# Interface mutations in a minibinder against GrpE

The target is protein GrpE from Bacteria candidate phyla, possibly a single domain of it.

Target sequence: MTKKKPVQSEETLQTQGVSGPEANKETDWENVAKRALADLDNYKKQQDKLRGEMTQFMNMALLARFLEVQDDLSRVLHTVHSKKLDPTTIPKDVMECQMGVMEGVGNILKKFDEIFKSEGLDKIEVKPGDKFDPATMEAISHEDHADYKDDAVIEQLQAGLKYKDQIIKPAKVRVGK

Starting binder sequence: QRRRPRAHYSEAEKQELLDEYEAARDRGDKAGQWEFAEVVAAMSDDQFATAMELYQERLRRRQ

This is the structural model for those sequences.
Amino acid sequence: MTKKKPVQSEETLQTQGVSGPEANKETDWENVAKRALADLDNYKKQQDKLRGEMTQFMNMALLARFLEVQDDLSRVLHTVHSKKLDPTTIPKDVMECQMGVMEGVGNILKKFDEIFKSEGLDKIEVKPGDKFDPATMEAISHEDHADYKDDAVIEQLQAGLKYKDQIIKPAKVRVGK
Amino acid sequence: QRRRPRAHYSEAEKQELLDEYEAARDRGDKAGQWEFAEVVAAMSDDQFATAMELYQERLRRRQ
């Protein structure tokens, strides 16, 4: 044969792996690889977005938890300060030790503030004499006062909070009529 | 302040809280998002972990 003649022409086409079927397979593999790389890139972009959303959610929840810890420390410091210990009845070395602890706790509270600020959480502080501003403040009372009138702030009862430039809690204040 | 934070929430309540969080996030409302963060912060540790798992599952379903 018959095998040699027809096989010669078919063998040339079928046995030329580089020029015939393998060229088609290489093109098919290139198209498969391009689709796979595009799919991987899309998957990476979606994973980055999901990680960003989870990070933001987690950061908010953790910041809120640590803010409660800072508030607890603030209450401890306020309680100790409000006692007004009499230095004539307490040994000097004990008083100095207590002052050192209070200073240390104060420095910790300041460090919390710096960390919160770096994460976009800022406190809204209001001073006596400031004009009441309902955008940033909530009046807990309106009362007559000798020194603060015309909707001036008498005292801040609680600092407000701002997160990434949005007010999330107003400062709570006493206001003078 | 709409709600007093609790240590324990049902799964349905957690899903409702997550709905409110996602709505606030989608509109850029940081105060609404923070309100949710405070609710989650008051949860017990196992409730907090469950709320985080529910949120992670929501993110996976959005793929």
């Amino acid at each position: 044969m018959t095998k040699k003649k027809p096989v010669q022409s078919e063998e040339t086409l079928q046995t030329q792996g580089v020029s015939g079927p393998e060229a088609n397979k290489e093109t098919d593999w290139e198209n498969v690889a391009k689709r796979a790389l595009a799919d991987l890139d899309n998957y990476k972009k979606q994973q980055d977005k999901l990680r960003g959303e989870m990070t933001q959610f987690m950061n908010m929840a953790l910041l809120a938890r640590f803010l409660e810890v800072q508030d607890d420390l603030s209450r401890v410091l306020h309680t100790v300060h409000s006692k007004k210990l009499d230095p004539t009845t307490i040994p000097k070395d004990v008083m100095e030790c207590q002052m050192g602890v209070m200073e240390g706790v104060g420095n910790i509270l300041k460090k919390f503030d710096e960390i919160f600020k770096s994460e976009g959480l800022d406190k809204i502080e209001v001073k006596p004499g400031d004009k009441f501003d309902p955008a940033t403040m909530e009046a807990i009372s309106h009362e007559d006062h000798a020194d603060y009138k015309d909707d001036a702030v008498i005292e801040q009862l609680q600092a407000g909070l701002k997160y990434k430039d949005q007010i999330i809690k107003p400062a709570k204040v006493r206001v003078g009529k | 302040q709409r709600r007093r934070p609790r240590a324990h929430y049902s799964e349905a309540e957690k899903q409702e809280l997550l709905d409110e969080y996602e709505a606030a996030r989608d509109r850029g409302d940081k105060a609404g998002q923070w309100e949710f963060a405070e609710v989650v912060a008051a949860m017990s540790d196992d409730q907090f972990a469950t709320a985080m798992e529910l949120y992670q599952e929501r993110l996976r379903r959005r793929q």

All structures here are modeled, so every effect on binding is a prediction rather than a measurement.

## Aromatic contacts and the start of helix 2

Step 1 introduces p.Phe48Met in binder helix 3, and computed binding goes down. Phe48 rests against target Ala61 and Arg65, whereas methionine retains only Arg65. Binder Leu18 also loses touch with target Phe57. The broad ring probably covers this surface better than a flexible chain.

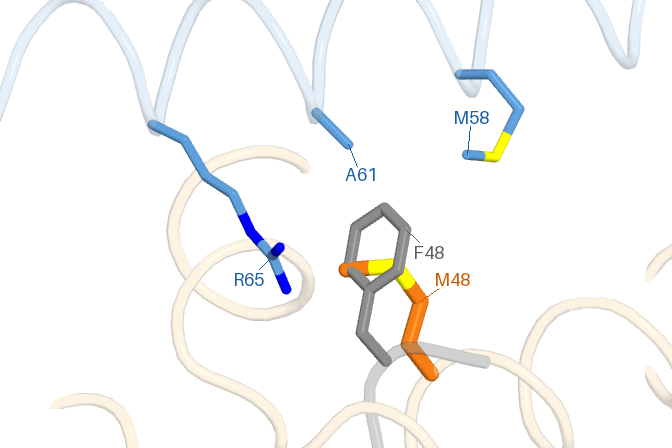
The p.Phe48Met site, with the old side chain gray, the new one orange, and target Met58, Ala61 and Arg65 blue. Dashes in these pictures mark polar contacts in a single prediction; the text goes by what most predictions agree on, which may be fewer bonds.

Step 2 combines p.Ala31Val and p.Glu38Trp in helix 2, leaving predicted binding about the same. Val31 reaches beyond target Ile168 to Tyr163 and Gln166, while Trp38 replaces a salt bridge to target Lys169 with packing. Binder Arg2 gains target Pro170, but binder Lys30 and Trp34 lose target Gln166 and Ala64, respectively. These changes may cancel out, and neither mutation is kept.

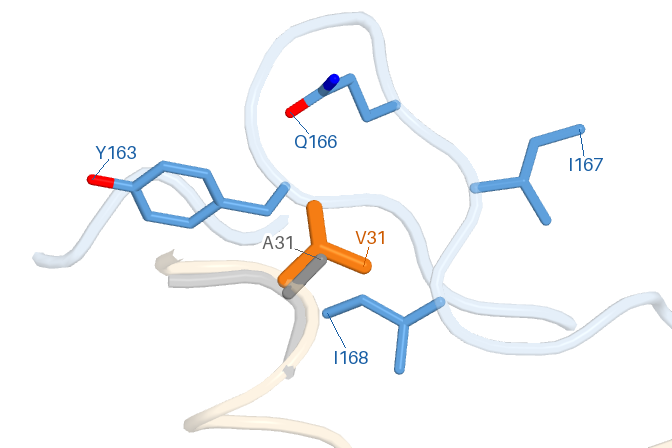
The p.Ala31Val site near target Tyr163, Gln166 and Ile168, with the old binder superimposed on the new pose.

In step 3, p.Tyr21Val in helix 1 brings a large predicted loss. Tyr21 lies against target Phe57 and Met60, which a short, branched valine probably cannot span. The variant cannot be placed reliably, so its contacts are unknown.

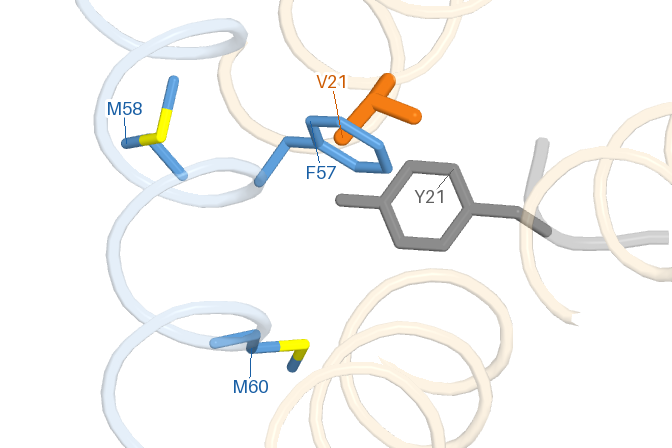
The p.Tyr21Val variant overlaid on the parent's pose, with target Phe57, Met58 and Met60.

Step 4, p.Lys30Glu in helix 2 with p.Thr50Asn in helix 3, gives a poorer predicted binder. Binder Lys30 touches target Tyr163, Lys164 and Gln166, with a backbone hydrogen bond to the last, while Thr50 has no consistent partner. The variant's placement is uncertain. A carboxylate may suit the partly nonpolar surroundings of position 30 poorly, but the mutations cannot be separated.

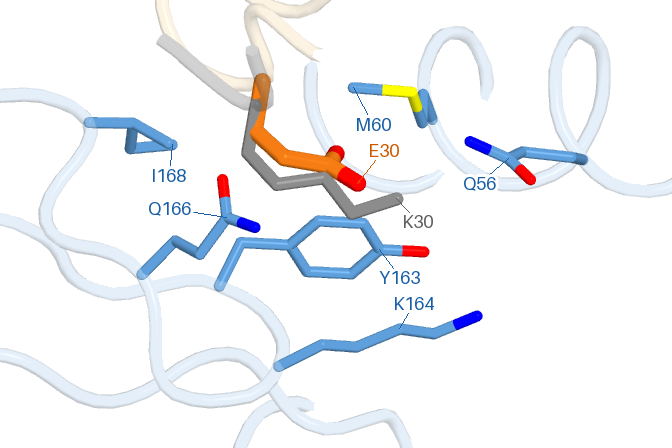
The p.Lys30Glu site beside target Tyr163, Lys164 and Gln166.

With p.Trp34Leu and p.Val40Ile, both in helix 2, the step 5 variant is predicted to bind far more weakly. Binder Trp34 covers a hydrophobic patch of target Met60, Leu63, Ala64, Leu121 and Ile168, whereas Val40 only grazes target Ala61. No dependable arrangement emerges for the variant. Losing the large indole is the likelier cause, although it is not tested alone.

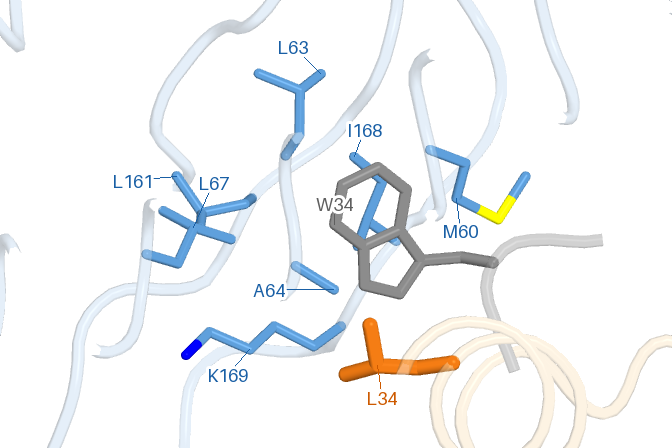
The p.Trp34Leu site among target Met60, Leu63, Ala64 and Ile168.

Step 6 makes p.Lys30Leu in helix 2, and computed binding goes up. Leucine gives up target Lys164 and the backbone hydrogen bond to Gln166, but still touches Tyr163 and Gln166 and adds Ile168. Elsewhere, binder Arg25, Trp34 and Phe48 gain target Glu53, Leu161 and Leu62, respectively. A nonpolar side chain appears to suit this site better than a charged one. This design becomes the parent.

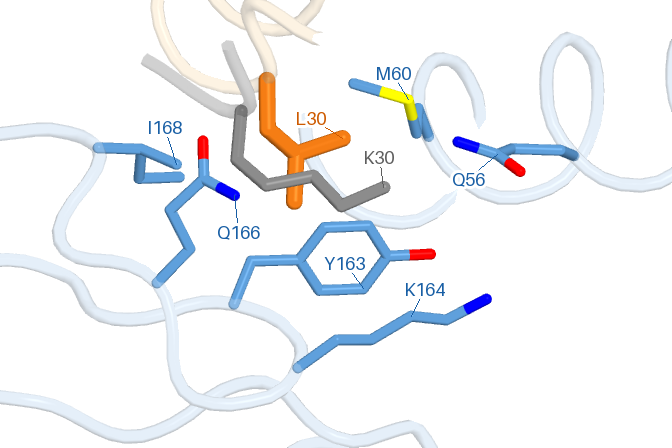
The p.Lys30Leu site beside target Tyr163, Gln166 and Ile168.

## Helix 2 and its neighbors

In step 7, p.Ala41Arg near the end of helix 2 is computed to be strongly unfavorable. Ala41 sits against target Ala64 and Arg65. Arginine would plausibly crowd this spot and bring like charges together, though the modeled complex is too uncertain to show it.

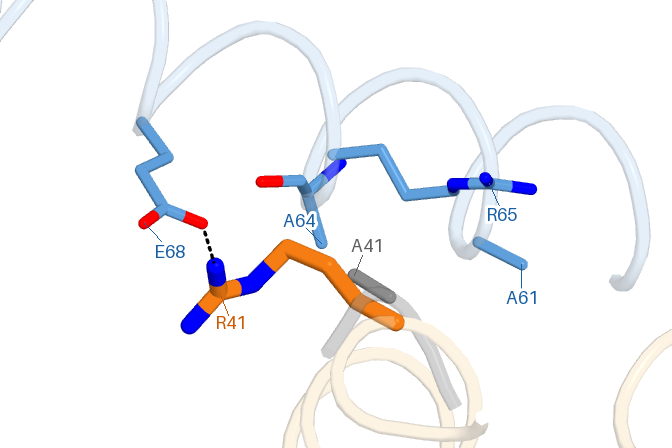
The p.Ala41Arg site facing target Ala64, Arg65 and Glu68.

Step 8 pairs p.Ala42Gly in helix 2 with p.Met52Phe in helix 3, for a predicted gain. In the parent, Met52 touches target Phe57 and Met58, and phenylalanine extends this to Met54. Gly42 loses alanine's marginal contact with target Glu68. Fuller hydrophobic packing is a plausible explanation, but neither mutation is isolated. Both are carried forward.

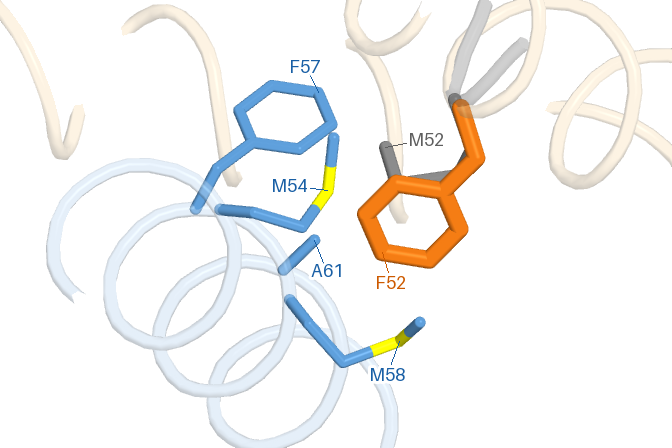
The p.Met52Phe site with target Met54, Phe57 and Met58.

Step 9 brings p.Tyr21Phe in helix 1 and p.Ala51Met in helix 3, and the result is a poorer predicted binder. Binder residue 21 still lies against target Phe57, residue 51 still only brushes it, and Phe52 gains target Ala61. These contacts do not explain the decline.

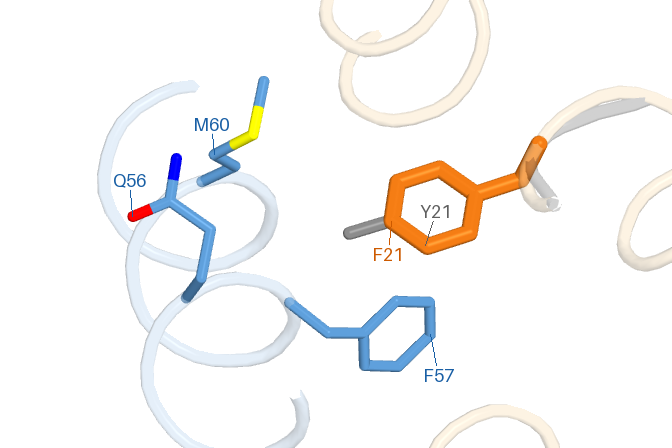
The p.Tyr21Phe site near target Gln56, Phe57 and Met60.

With p.Phe36Asp and p.Glu38Ile in helix 2, computed binding goes down sharply in step 10. The pair removes a ring that meets target Phe57 and a salt bridge to target Lys169, leaving no trustworthy model of the complex. Since step 2 tolerates losing that bridge, aspartate beside a nonpolar surface is the stronger suspect.

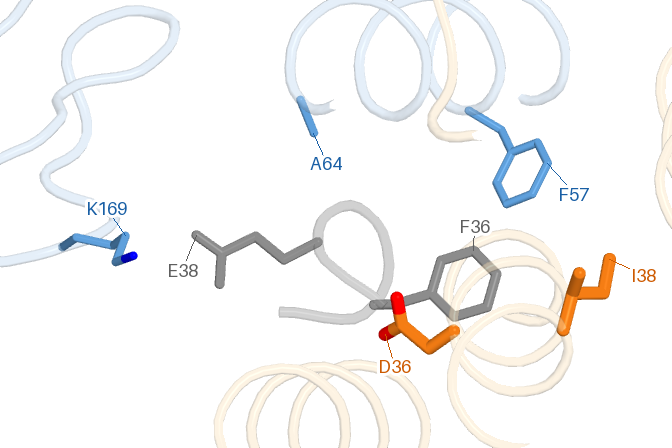
The p.Phe36Asp and p.Glu38Ile variant overlaid on the parent's pose, with target Phe57, Ala64 and Lys169.

Step 11, p.Ala31Gln in helix 2, is a predicted loss. Both side chains touch target Ile168, so the contacts offer no clear reason. A longer, polar group may fit here less well than alanine or the valine of step 2.

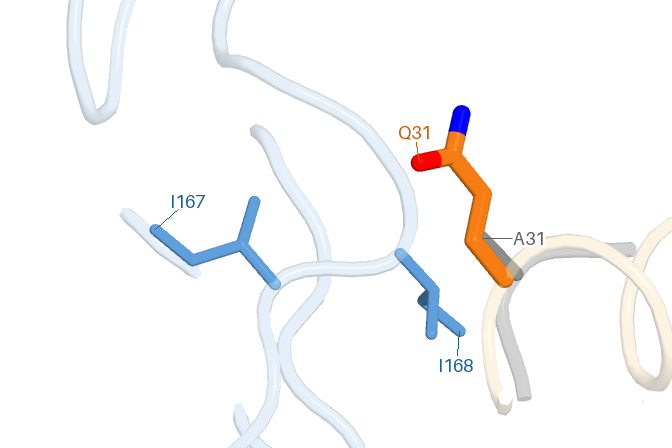
The p.Ala31Gln site beside target Ile167 and Ile168.

Step 12 joins p.Gln15Asp in helix 1 to p.Ala41Gly in helix 2, and the variant is predicted to bind more tightly. Neither residue at binder position 15 engages the target consistently. Gly41 exchanges alanine's packing against target Ala64 and Arg65 for a backbone hydrogen bond to Arg65. Binder Leu30 and Trp34 gain target Met60 and Tyr163, respectively, and Gln33 hydrogen-bonds to target Gln56, while Phe36 leaves target Phe57. Glycine may allow a closer approach, consistent with step 7, although Asp15 could contribute. Both mutations enter the parent.

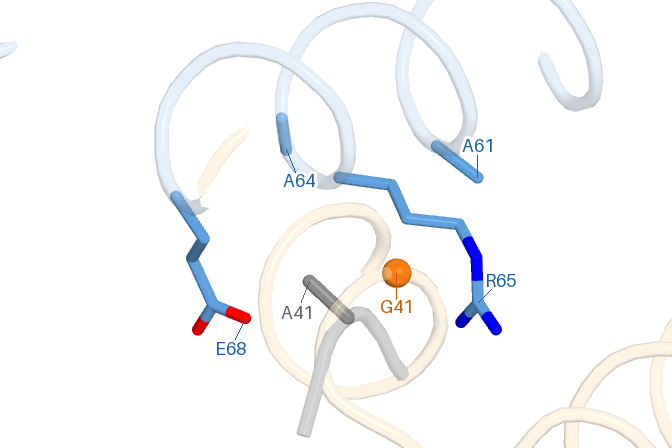
The p.Ala41Gly site facing target Ala61, Ala64 and Arg65.

## Helix 3 and surrounding contacts

In step 13, p.Gln56Glu and p.Arg61Ala in helix 3 leave computed binding essentially unchanged. Binder residue 56 still touches target Met54, although Phe52 no longer does, and binder position 61 has no lasting contact in either form. The charge changes appear tolerated, and the parent stays.

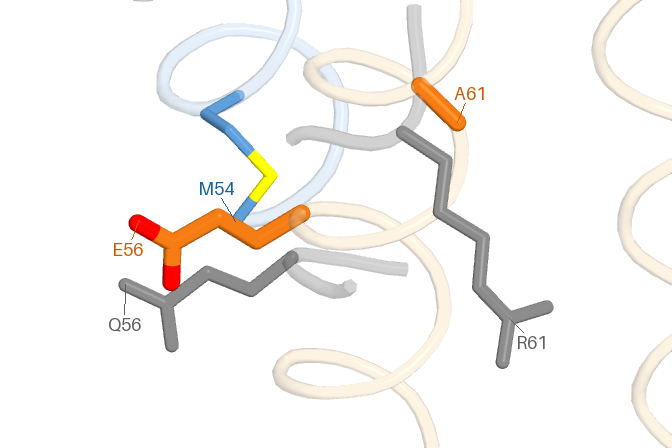
The p.Gln56Glu and p.Arg61Ala sites with target Met54.

Step 14 places p.Asp45Leu at the start of helix 3 and is computed to be unfavorable. Aspartate forms a salt bridge with target Arg65, which leucine scarcely reaches. Binder Phe48 also shifts from target Arg65 to Met58. The charge pair probably helps hold this end of the helix in place.

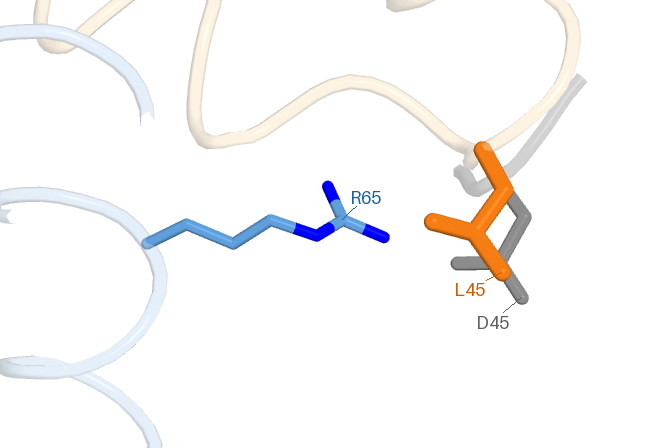
The p.Asp45Leu site beside target Arg65.

Step 15, p.Gln33Ser in helix 2 with p.Phe48Glu in helix 3, yields a much poorer predicted binder. In the parent, Gln33 hydrogen-bonds to target Gln56 and touches Met60, while Phe48 covers target Ala61, Leu62 and Arg65. The variant's position is unresolved. Serine may be too short, and glutamate probably cannot replace the ring's packing despite the nearby arginine.

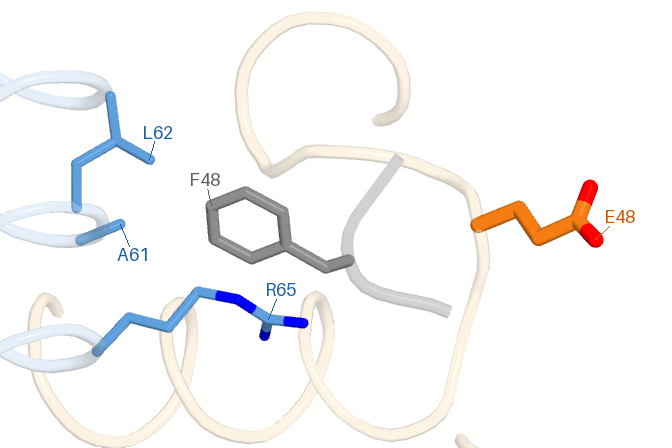
The p.Phe48Glu site with target Ala61, Leu62 and Arg65, the variant overlaid on the parent's pose.

Step 16 combines p.Tyr21Leu in helix 1 with p.Met43Arg in the loop before helix 3, for a large predicted loss. Tyr21 both rests on target Phe57 and hydrogen-bonds to its backbone, and the backbone of binder Met43 bonds to target Arg65. The new contacts cannot be assigned with confidence. Leucine lacks the ring and hydroxyl, and the added arginine may repel target Arg65, so either could be responsible.

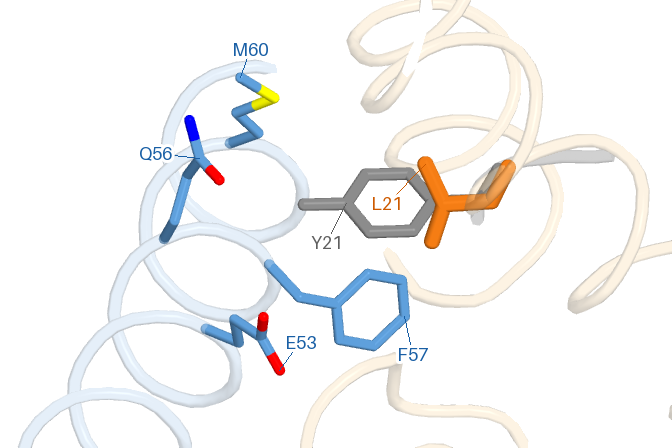
The p.Tyr21Leu site with target Glu53, Phe57 and Met60, the variant overlaid on the parent's pose.

In step 17, p.Phe52Lys in helix 3 and p.Gln63Asn at the C-terminus are together computed to be roughly neutral. Lys52 keeps target Met54 and Met58 but loses Phe57 and Ala61. Asn63 only skims target Gln46, Gln47 and Leu50, where glutamine packs against Leu50. Lysine's aliphatic stem may partly substitute for the ring, which cautions against crediting step 8 to aromaticity. The parent is retained.

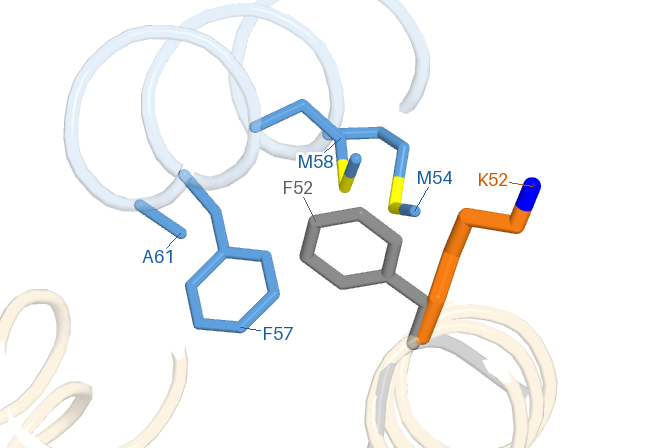
The p.Phe52Lys site with target Met54, Phe57, Met58 and Ala61.

Step 18, p.Ala49Phe in helix 3, makes little difference to predicted binding. Neither side chain has a persistent target contact, so the added bulk presumably finds nothing to cover. The mutation is not adopted.

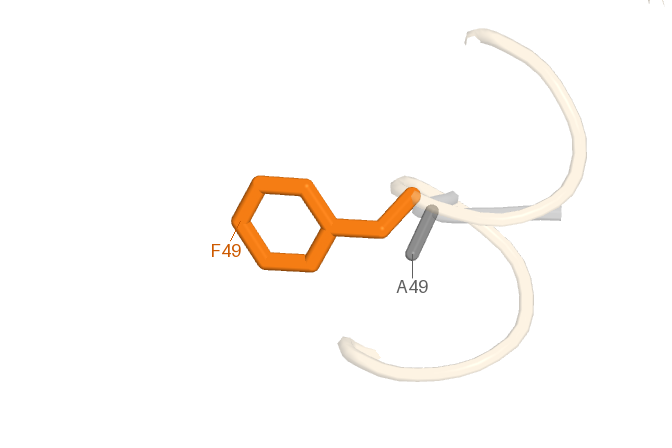
The p.Ala49Phe site, with no target residue near enough to draw.

## The whole interface

The best design is that of step 12, a far better predicted binder than the start. It carries p.Gln15Asp, p.Lys30Leu, p.Ala41Gly, p.Ala42Gly and p.Met52Phe.

Final binder sequence: QRRRPRAHYSEAEKDELLDEYEAARDRGDLAGQWEFAEVVGGMSDDQFATAFELYQERLRRRQ

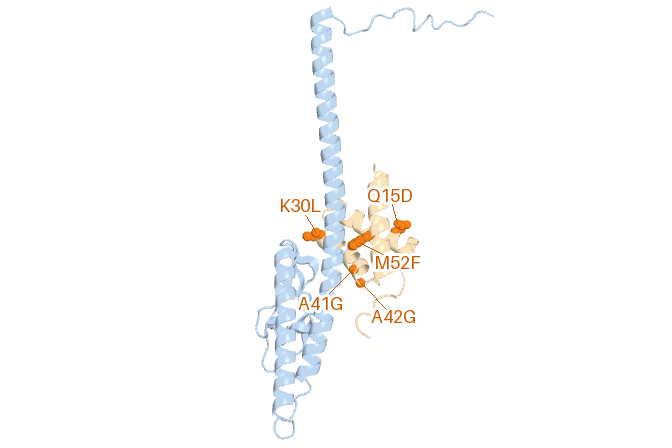
The final complex, with the target pale blue, the binder pale orange and the side chains that differ from the start as orange spheres.

The predictions favor a binder that covers the nonpolar face of the target helix and the adjoining strands with large rings. Binder Tyr21 meets target Phe57, Trp34 fills the patch around target Met60, Leu63 and Ile168, and Phe48 covers target Ala61, Leu62 and Arg65. Near target Tyr163 and Ile168, the models prefer leucine at binder position 30 and a small nonpolar residue at 31. Binder position 52 appears to accept several side chains able to pack against target Met58.

Around target Arg65, the predictions favor a very small residue at binder position 41, backbone hydrogen bonds from positions 41 and 43, and a salt bridge from Asp45. They disfavor aliphatic replacements for the main rings, a bulky positive residue at 41, glutamine at 31 and loss of the acid at 45. On the less certain evidence of paired mutations, they also argue against acidic side chains at binder positions 30, 36 and 48.